# Designing a minibinder for a Clostridium DUF6291 domain-containing protein

Target sequence: MAEKKSFVLYTDSRPQWEKLTDEQAGRVIKAAFTYSDIGEAPNFEAFPMEDLMFSVLKAQLDRDATKWEVSKKARSEAGKKGAEARWNKDE

Starting binder: SPNSLNASLTVIIELDDDDDVERALDNALDQGRAAISIVQKYKLKKVSTGLSIRVKYDAEFVRKKVKELIELHKKLKRVIKRVQNQ

Folding the sequences together gives this model.
């Protein structure tokens, strides 16, 4: 079973990222990798800007992951039907 | 500036694809919800907010989400005011 191997950053989010320092952005993007890998959100206590940015990013990642799972199921079902049709036709 | 937060609710321009428009509106709603939560969590007293909406795509889901965004922005302003008065 294939796992999702990527997440997307959308370029129209640039103004939101530009409110962060390089260090803040680095912490948020590393948190995105950890969250995508194991579902754990780091504790951004005492860092309101990172906490805010990660909260927004997490919501996006969650929506995209749901869409990816739905698409994966649709592709799997279509492939299964195609293989079954060929096999049944030959039998 | 740990007590500072700029909570700007979205600028959306010139989108033809309804997936892009919906995603951009969902992101703006997420920003508003996150801003409310963060202001409350950290008791932030120096918060700047604004709302700018420019959407050319006209659909029922767009109108619905724009209404939601306007109401969410009003709530954010109330929360900011409440925290400032504490």
């Amino acid at each position: 079973m294939a796992e999702k191997k990527s997440f997307v950053l959308y370029t129209d989010s640039r103004p939101q990222w530009e409110k962060l320092t390089d260090e803040q952005a680095g912490r948020v993007i590393k948190a995105a990798f950890t969250y995508s890998d194991i579902g754990e959100a780091p504790n951004f206590e005492a860092f309101p800007m990172e906490d805010l940015m990660f909260s927004v990013l997490k919501a996006q990642l969650d929506r995209d992951a749901t869409k990816w799972e739905v698409s994966k199921k649709a592709r799997s079902e279509a492939g299964k039907k195609g293989a079954e049709a060929r096999w049944n036709k030959d039998e | 500036s740990p007590n500072s937060l700029n909570a700007s609710l979205t600028v959306i321009i010139e989108l033809d694809d309804d997936d892009d428009v919906e995603r951009a509106l969902d992101n703006a709603l997420d920003q508003g919800r996150a801003a409310i939560s963060i202001v409350q969590k950290y008791k932030l007293k120096k918060v700047s907010t604004g709302l700018s909406i420019r959407v050319k795509y006209d659909a029922e889901f767009v109108r619905k989400k724009v209404k939601e965004l306007i109401e969410l922005h009003k709530k954010l302003k109330r929360v900011i005011k409440r925290v400032q008065n504490q």

All structures and binding changes here are computed predictions, not measurements.

## Helix 1 and nearby residues

Problem: Imagine R23P/D30Q/L44F in the template, the best binder so far. Binder Arg23 and Asp30 form salt bridges with target Asp12 and Arg63, and binder Leu44 touches target Pro48. How would affinity compare?

Solution: Predicted affinity is far lower, and no reliable pose emerges. Both bridging charges go, and proline probably disturbs the helix.

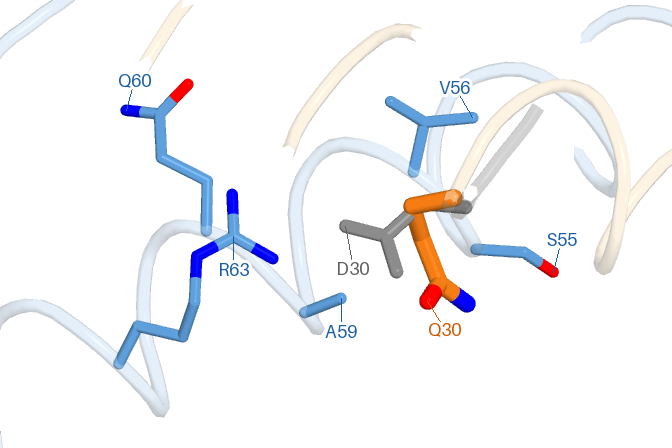
D30Q near target Val56 and Arg63, with the old side chain gray, the new one orange and target residues blue. Throughout, dashed lines are the polar contacts of just the one model drawn; the text counts only contacts that most of the models share.

Problem: Does N6D/D26N/I38V strengthen, weaken or preserve binding? Binder Asn6 grazes target Lys19, binder Asp26 meets target Arg63, and binder Ile38 contacts target Pro48, Asp51 and Leu52.

Solution: It strengthens predicted binding and becomes the template. Binder Asp6 forms a salt bridge with target Lys19, Val38 keeps isoleucine's partners, and Asn26 loosens its contact. The new charge pair plausibly helps, though no swap is isolated.

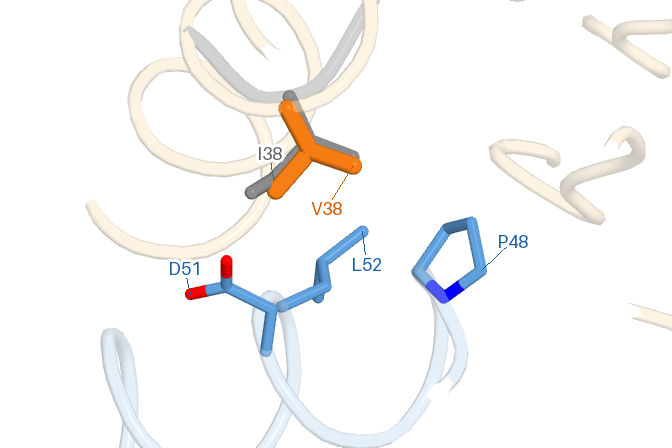
I38V beside target Pro48, Asp51 and Leu52.

Problem: Would P2Y/R23N/A24H/K41N improve our hit? Binder Pro2 and Ala24 brush the target, while binder Arg23 and Lys41 pair with target Asp12 and Asp51.

Solution: No, a large predicted setback. Binder Asn23 and His24 hydrogen-bond to target Gln60 and Asp12, apparently poor compensation for two lost salt bridges.

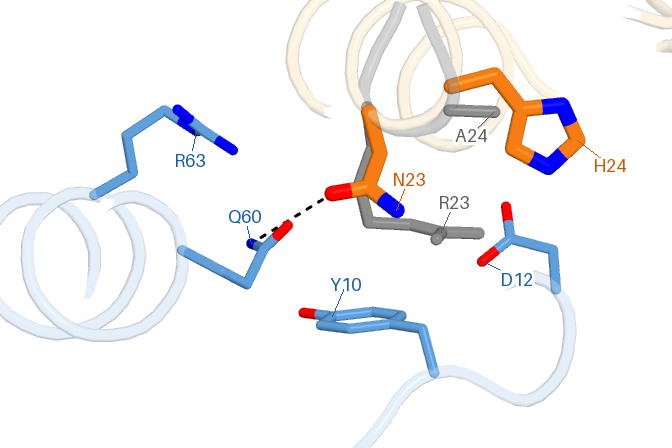
R23N/A24H with target Tyr10, Asp12 and Gln60.

Problem: How would affinity compare with A24V/D30R/A35E/K41R? Binder Ala24 and Ala35 graze target Asp12 and Leu52, while binder Asp30 and Lys41 bridge to target Arg63 and Asp51.

Solution: It is predicted to be far lower, with no dependable placement. Binder Arg30 would face target Arg63, so repulsion is a likely contributor.

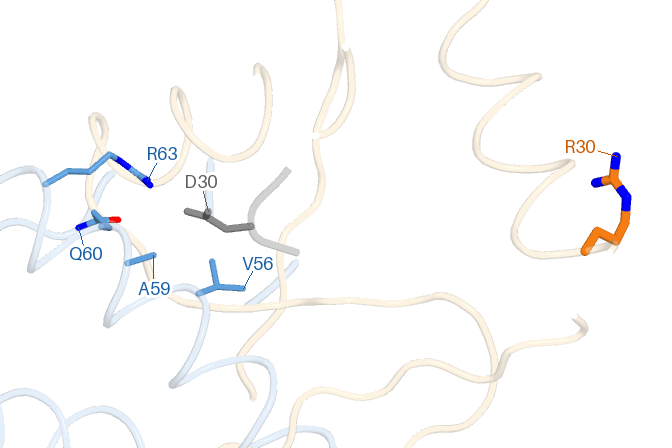
D30R laid onto the template's pose, near target Val56 and Arg63.

## Along the binder's helical face

Problem: What is your estimate for Q31F/A35V/V38I? Binder Gln31 hydrogen-bonds to target Gln16 and touches target Val56. Binder Ala35 and Val38 flank target Leu52.

Solution: Binding weakens, by this estimate. Binder Phe31 keeps both partners without the hydrogen bond. Binder Val35 presses on target Leu52, which binder Leu5 and Ala34 lose, suggesting crowding.

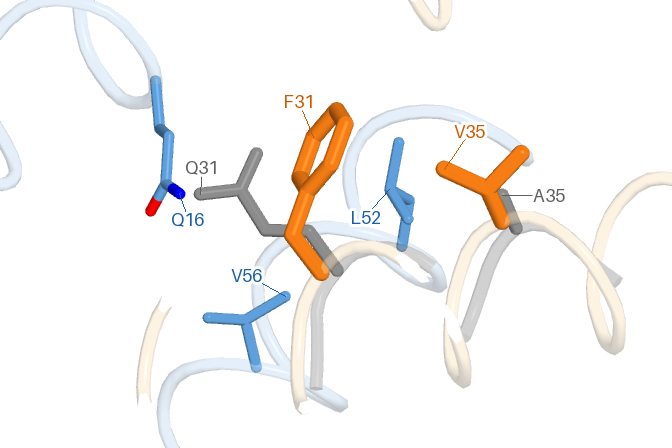
Q31F/A35V with target Gln16, Leu52 and Val56.

Problem: Would L5F/R23A/Y42F/L44V be an improvement? Binder Leu5, Tyr42 and Leu44 surround target Pro48. The tyrosine also hydrogen-bonds to target Asp51, and binder Arg23 pairs with target Asp12.

Solution: No, the prediction is far worse and the pose uncertain. Removing the tyrosine hydroxyl and the arginine charge probably costs two polar anchors.

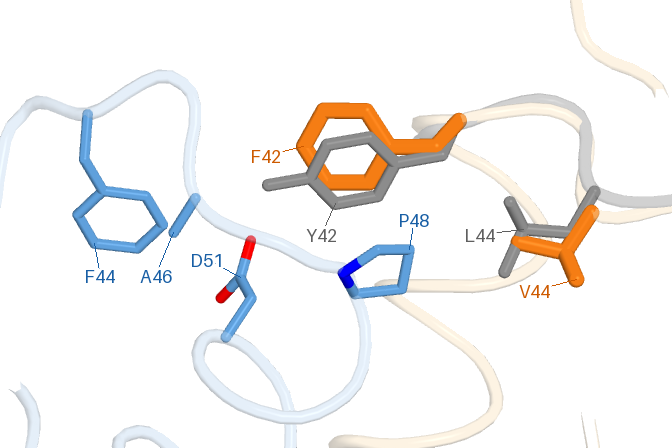
Y42F/L44V laid onto the template's pose, near target Pro48 and Asp51.

Problem: Imagine S1D/S8G/R23N/A34T. Binder Ser1 skims target Phe47 and Pro48, binder Ser8 makes a backbone hydrogen bond with target Lys19, and binder Arg23 and Ala34 contact target Asp12 and Leu52. How would affinity compare?

Solution: Expect much lower affinity. Binder Thr34 adds target Ser55 and Val56, but the backbone bond and the Asp12 salt bridge disappear, which may matter more.

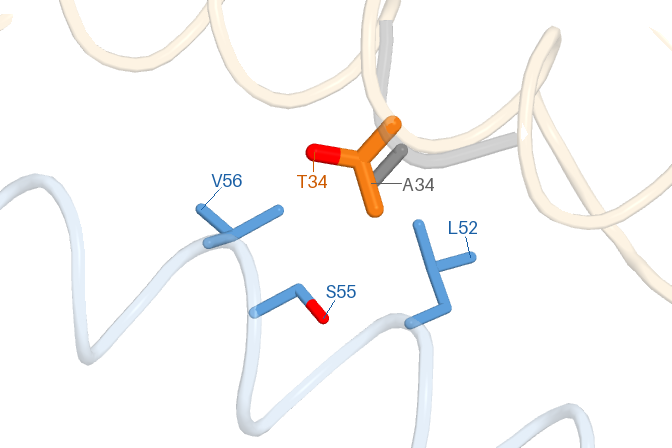
A34T beside target Leu52, Ser55 and Val56.

Problem: Does N27T/Q31F/Q40E/S48Q strengthen, weaken or preserve binding? Binder Asn27 touches the target lightly, binder Gln31 meets target Gln16 and Val56, and binder Gln40 and Ser48 make no lasting contact.

Solution: It strengthens modelled binding and becomes the template. Binder Phe31 spans target Gln16, Lys19, Leu52 and Val56, while binder Ser8 gains another hydrogen bond to that lysine and binder Leu9 reaches that glutamine. The ring may cover this partly hydrophobic patch well, but it also appeared in a weaker variant, so its neighbours probably matter.

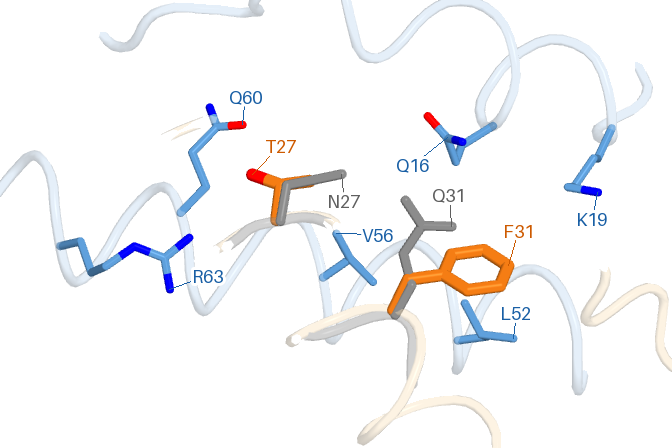
Q31F/N27T with target Gln16, Lys19, Leu52 and Val56.

## Strand 1 and target Lys19

Problem: Would D6V/T27S/G32R/H73F improve our hit? Binder Asp6 pairs with target Lys19, binder Thr27 grazes the target, and binder Gly32 and His73 have no regular partner there.

Solution: No, a large computed setback. Binder Val6 cannot form the salt bridge, and binder Leu5 loses target Pro48 and Met49, suggesting a loosened strand. The swaps at 32 and 73 add no contacts.

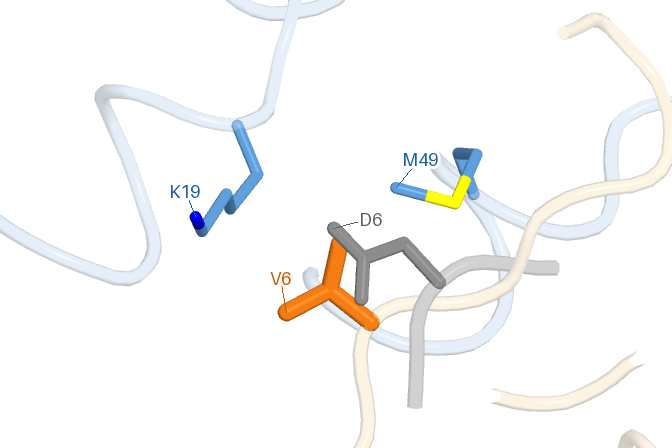
D6V near target Lys19 and Met49.

Problem: How would L5F/D6Q/T27Q/K41H compare in affinity? Binder Leu5 rests against target Pro48, Met49 and Leu52, binder Thr27 brushes target Gln60, and binder Asp6 and Lys41 bridge to target Lys19 and Asp51.

Solution: Predicted affinity is far lower. Binder Gln27 hydrogen-bonds to target Gln60, but binder Gln6 and His41 disengage and binder Phe5 misses target Pro48. The missing charge pairs probably outweigh the gain.

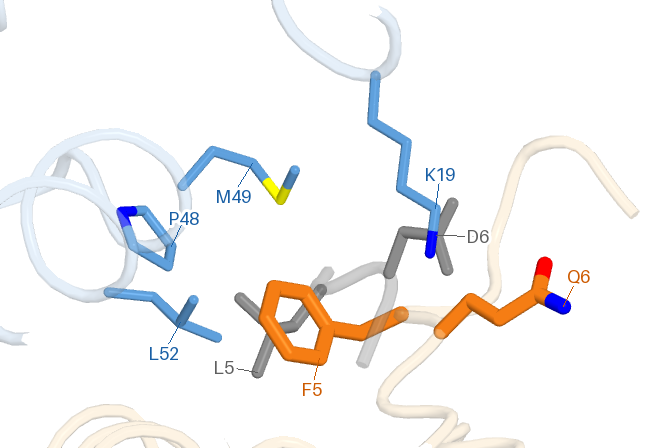
L5F/D6Q with target Lys19, Pro48, Met49 and Leu52.

## Around target Pro48 and Leu52

Problem: What would you estimate for A34R/V38L/Y42L? Binder Ala34 and Val38 touch target Leu52, and binder Tyr42 hydrogen-bonds to the target's Asp51 and Phe44 backbone.

Solution: Binding weakens sharply by this estimate, leaving no trustworthy pose. Leucine cannot make tyrosine's side-chain hydrogen bonds, and arginine may be too large beside target Leu52.

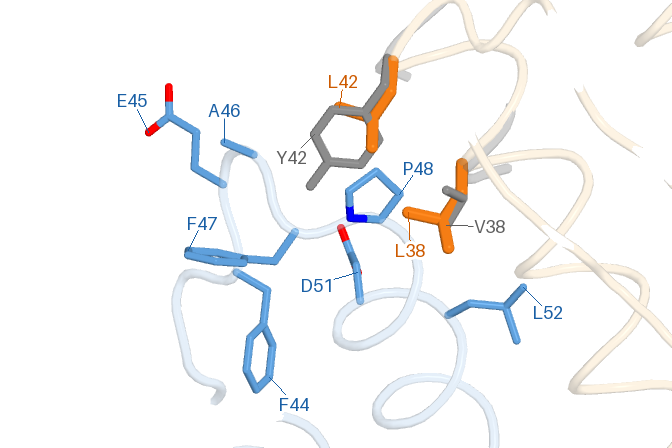
Y42L/V38L laid onto the template's pose, near target Phe44, Asp51 and Leu52.

Problem: Would A34V/A35Y/V38L be a step forward? Binder Ala34 and Val38 contact target Leu52, which binder Ala35 only skims.

Solution: No, a large predicted step back. All three larger side chains touch target Leu52, but binder Leu38 misses target Pro48 and binder Leu5 loses all three partners. Bulk on the helix seems to displace the strand.

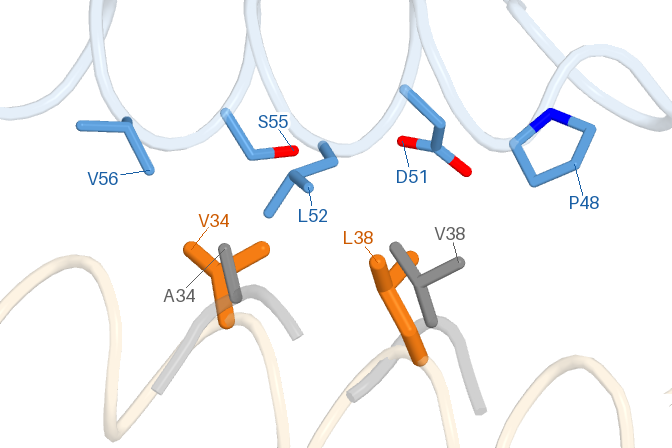
V38L/A34V with target Pro48, Leu52 and Val56.

Problem: Imagine L5I/D30N/F31H/Y42F. Binder Leu5 and Phe31 share target Leu52, while binder Asp30 and Tyr42 make polar links to target Arg63 and Asp51. How would affinity compare?

Solution: It is computed to be far lower, with no convincing placement. These swaps roughly preserve size but remove a charge, a hydroxyl and some hydrophobic surface, so size alone seems insufficient.

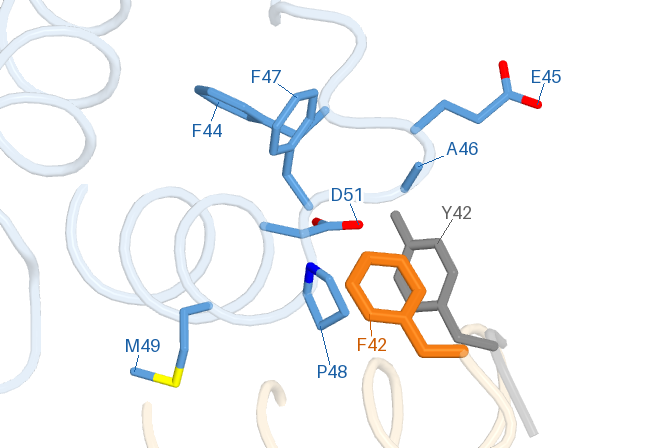
Y42F laid onto the template's pose, near target Phe44 and Asp51.

## The central patch and its edges

Problem: Does I12D/T27S/A35V strengthen, weaken or preserve binding? Binder Ile12 has no lasting target contact, and binder Thr27 and Ala35 lightly touch target Val56 and Leu52, respectively.

Solution: It weakens predicted binding. Binder Val35 moves against target Leu52, while binder Leu5, Ser8 and Leu9 each lose a contact. Crowding is possible, as is a fold unsettled by charge in strand 2.

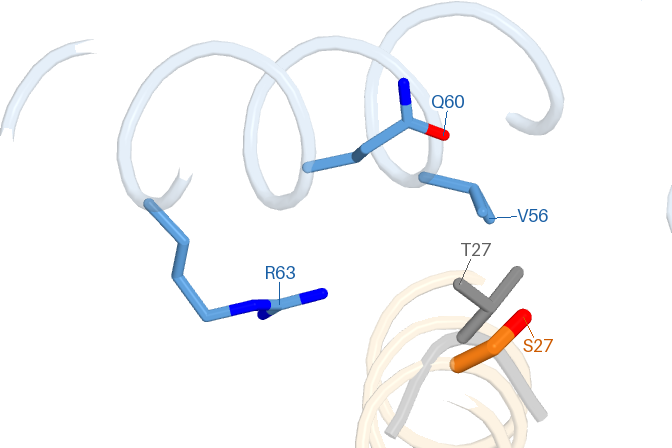
T27S near target Val56, Gln60 and Arg63.

Problem: Would L5Y/L15M/D30E/A34Q improve our hit? Binder Leu5 and Ala34 touch target Leu52, binder Leu15 grazes target Asp12, and binder Asp30 pairs with target Arg63.

Solution: No, a predicted setback. Binder Gln34 adds target Ser55 and Val56, but binder Tyr5 misses target Leu52. Binder Glu30 keeps the charge yet loses the salt bridge, suggesting that length matters too.

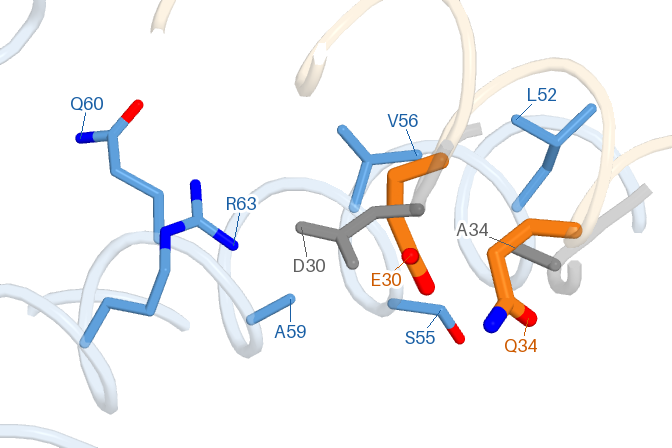
D30E/A34Q with target Leu52, Val56 and Arg63.

Problem: How would affinity compare with N26A/D30P/F31Y/A35M? Binder Asn26 skims target Arg63 and binder Asp30 bridges to it. Binder Phe31 covers the central patch, and binder Ala35 brushes target Leu52.

Solution: Expect far lower affinity. Binder Pro30 loses the bridge and probably strains the helix. Binder Tyr31 misses target Lys19, as does the unchanged binder Asp6, so a second charge pair goes.

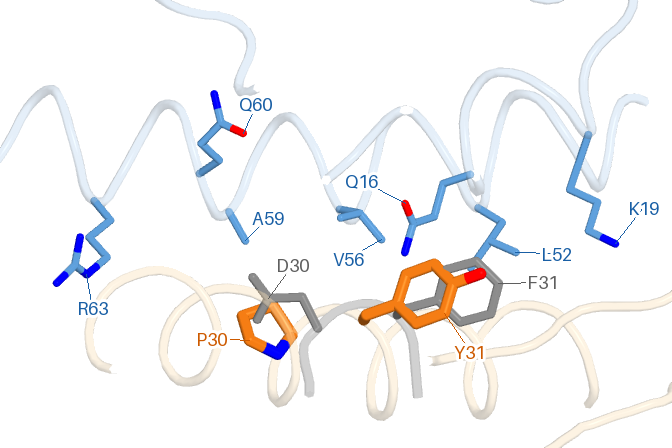
F31Y/D30P with target Lys19, Val56 and Arg63.

Problem: What is your estimate for D6P/L15S/A35V/V38I? Binder Asp6 pairs with target Lys19, binder Leu15 grazes target Asp12, and binder Ala35 and Val38 flank target Leu52.

Solution: Binding weakens, by this estimate. Binder Pro6 touches target Lys19 and Met49, with a backbone hydrogen bond to the lysine but no salt bridge. Binder Ile38 keeps valine's partners. The lost charge or Val35's bulk could be responsible.

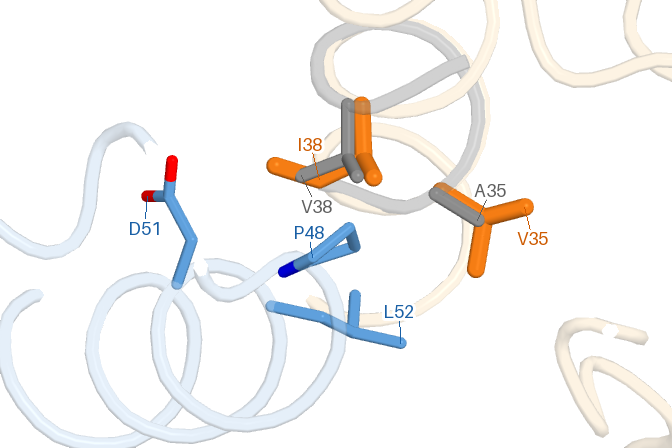
V38I/A35V beside target Pro48, Asp51 and Leu52.

## What the target wants

The best design combines N6D/D26N/I38V with N27T/Q31F/Q40E/S48Q and is predicted to bind far better than the start.

Final binder: SPNSLDASLTVIIELDDDDDVERALNTALDFGRAAISVVEKYKLKKVQTGLSIRVKYDAEFVRKKVKELIELHKKLKRVIKRVQNQ

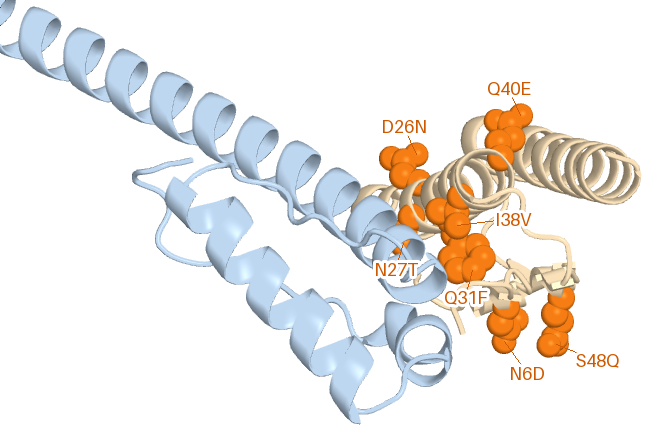
The final complex, with the target pale blue, the binder pale orange and changed side chains as orange spheres.

Every variant carries several swaps, so preferences at single positions are inferences. The predictions favor four salt bridges, from binder Asp6, Arg23, Asp30 and Lys41 to target Lys19, Asp12, Arg63 and Asp51, respectively. They also favor binder Tyr42, whose hydroxyl can bond to the target's Asp51 and Phe44 backbone, and binder Ser8, which helps hold target Lys19.

Between these anchors, they favor fitted hydrophobic side chains: binder Leu5, Val38 and Leu44 around target Pro48, binder Phe31 across target Gln16, Leu52 and Val56, and small alanines at binder positions 34 and 35. They disfavor extra bulk at 34 and 35, proline in helix 1, and trading a salt bridge for a neutral hydrogen bond.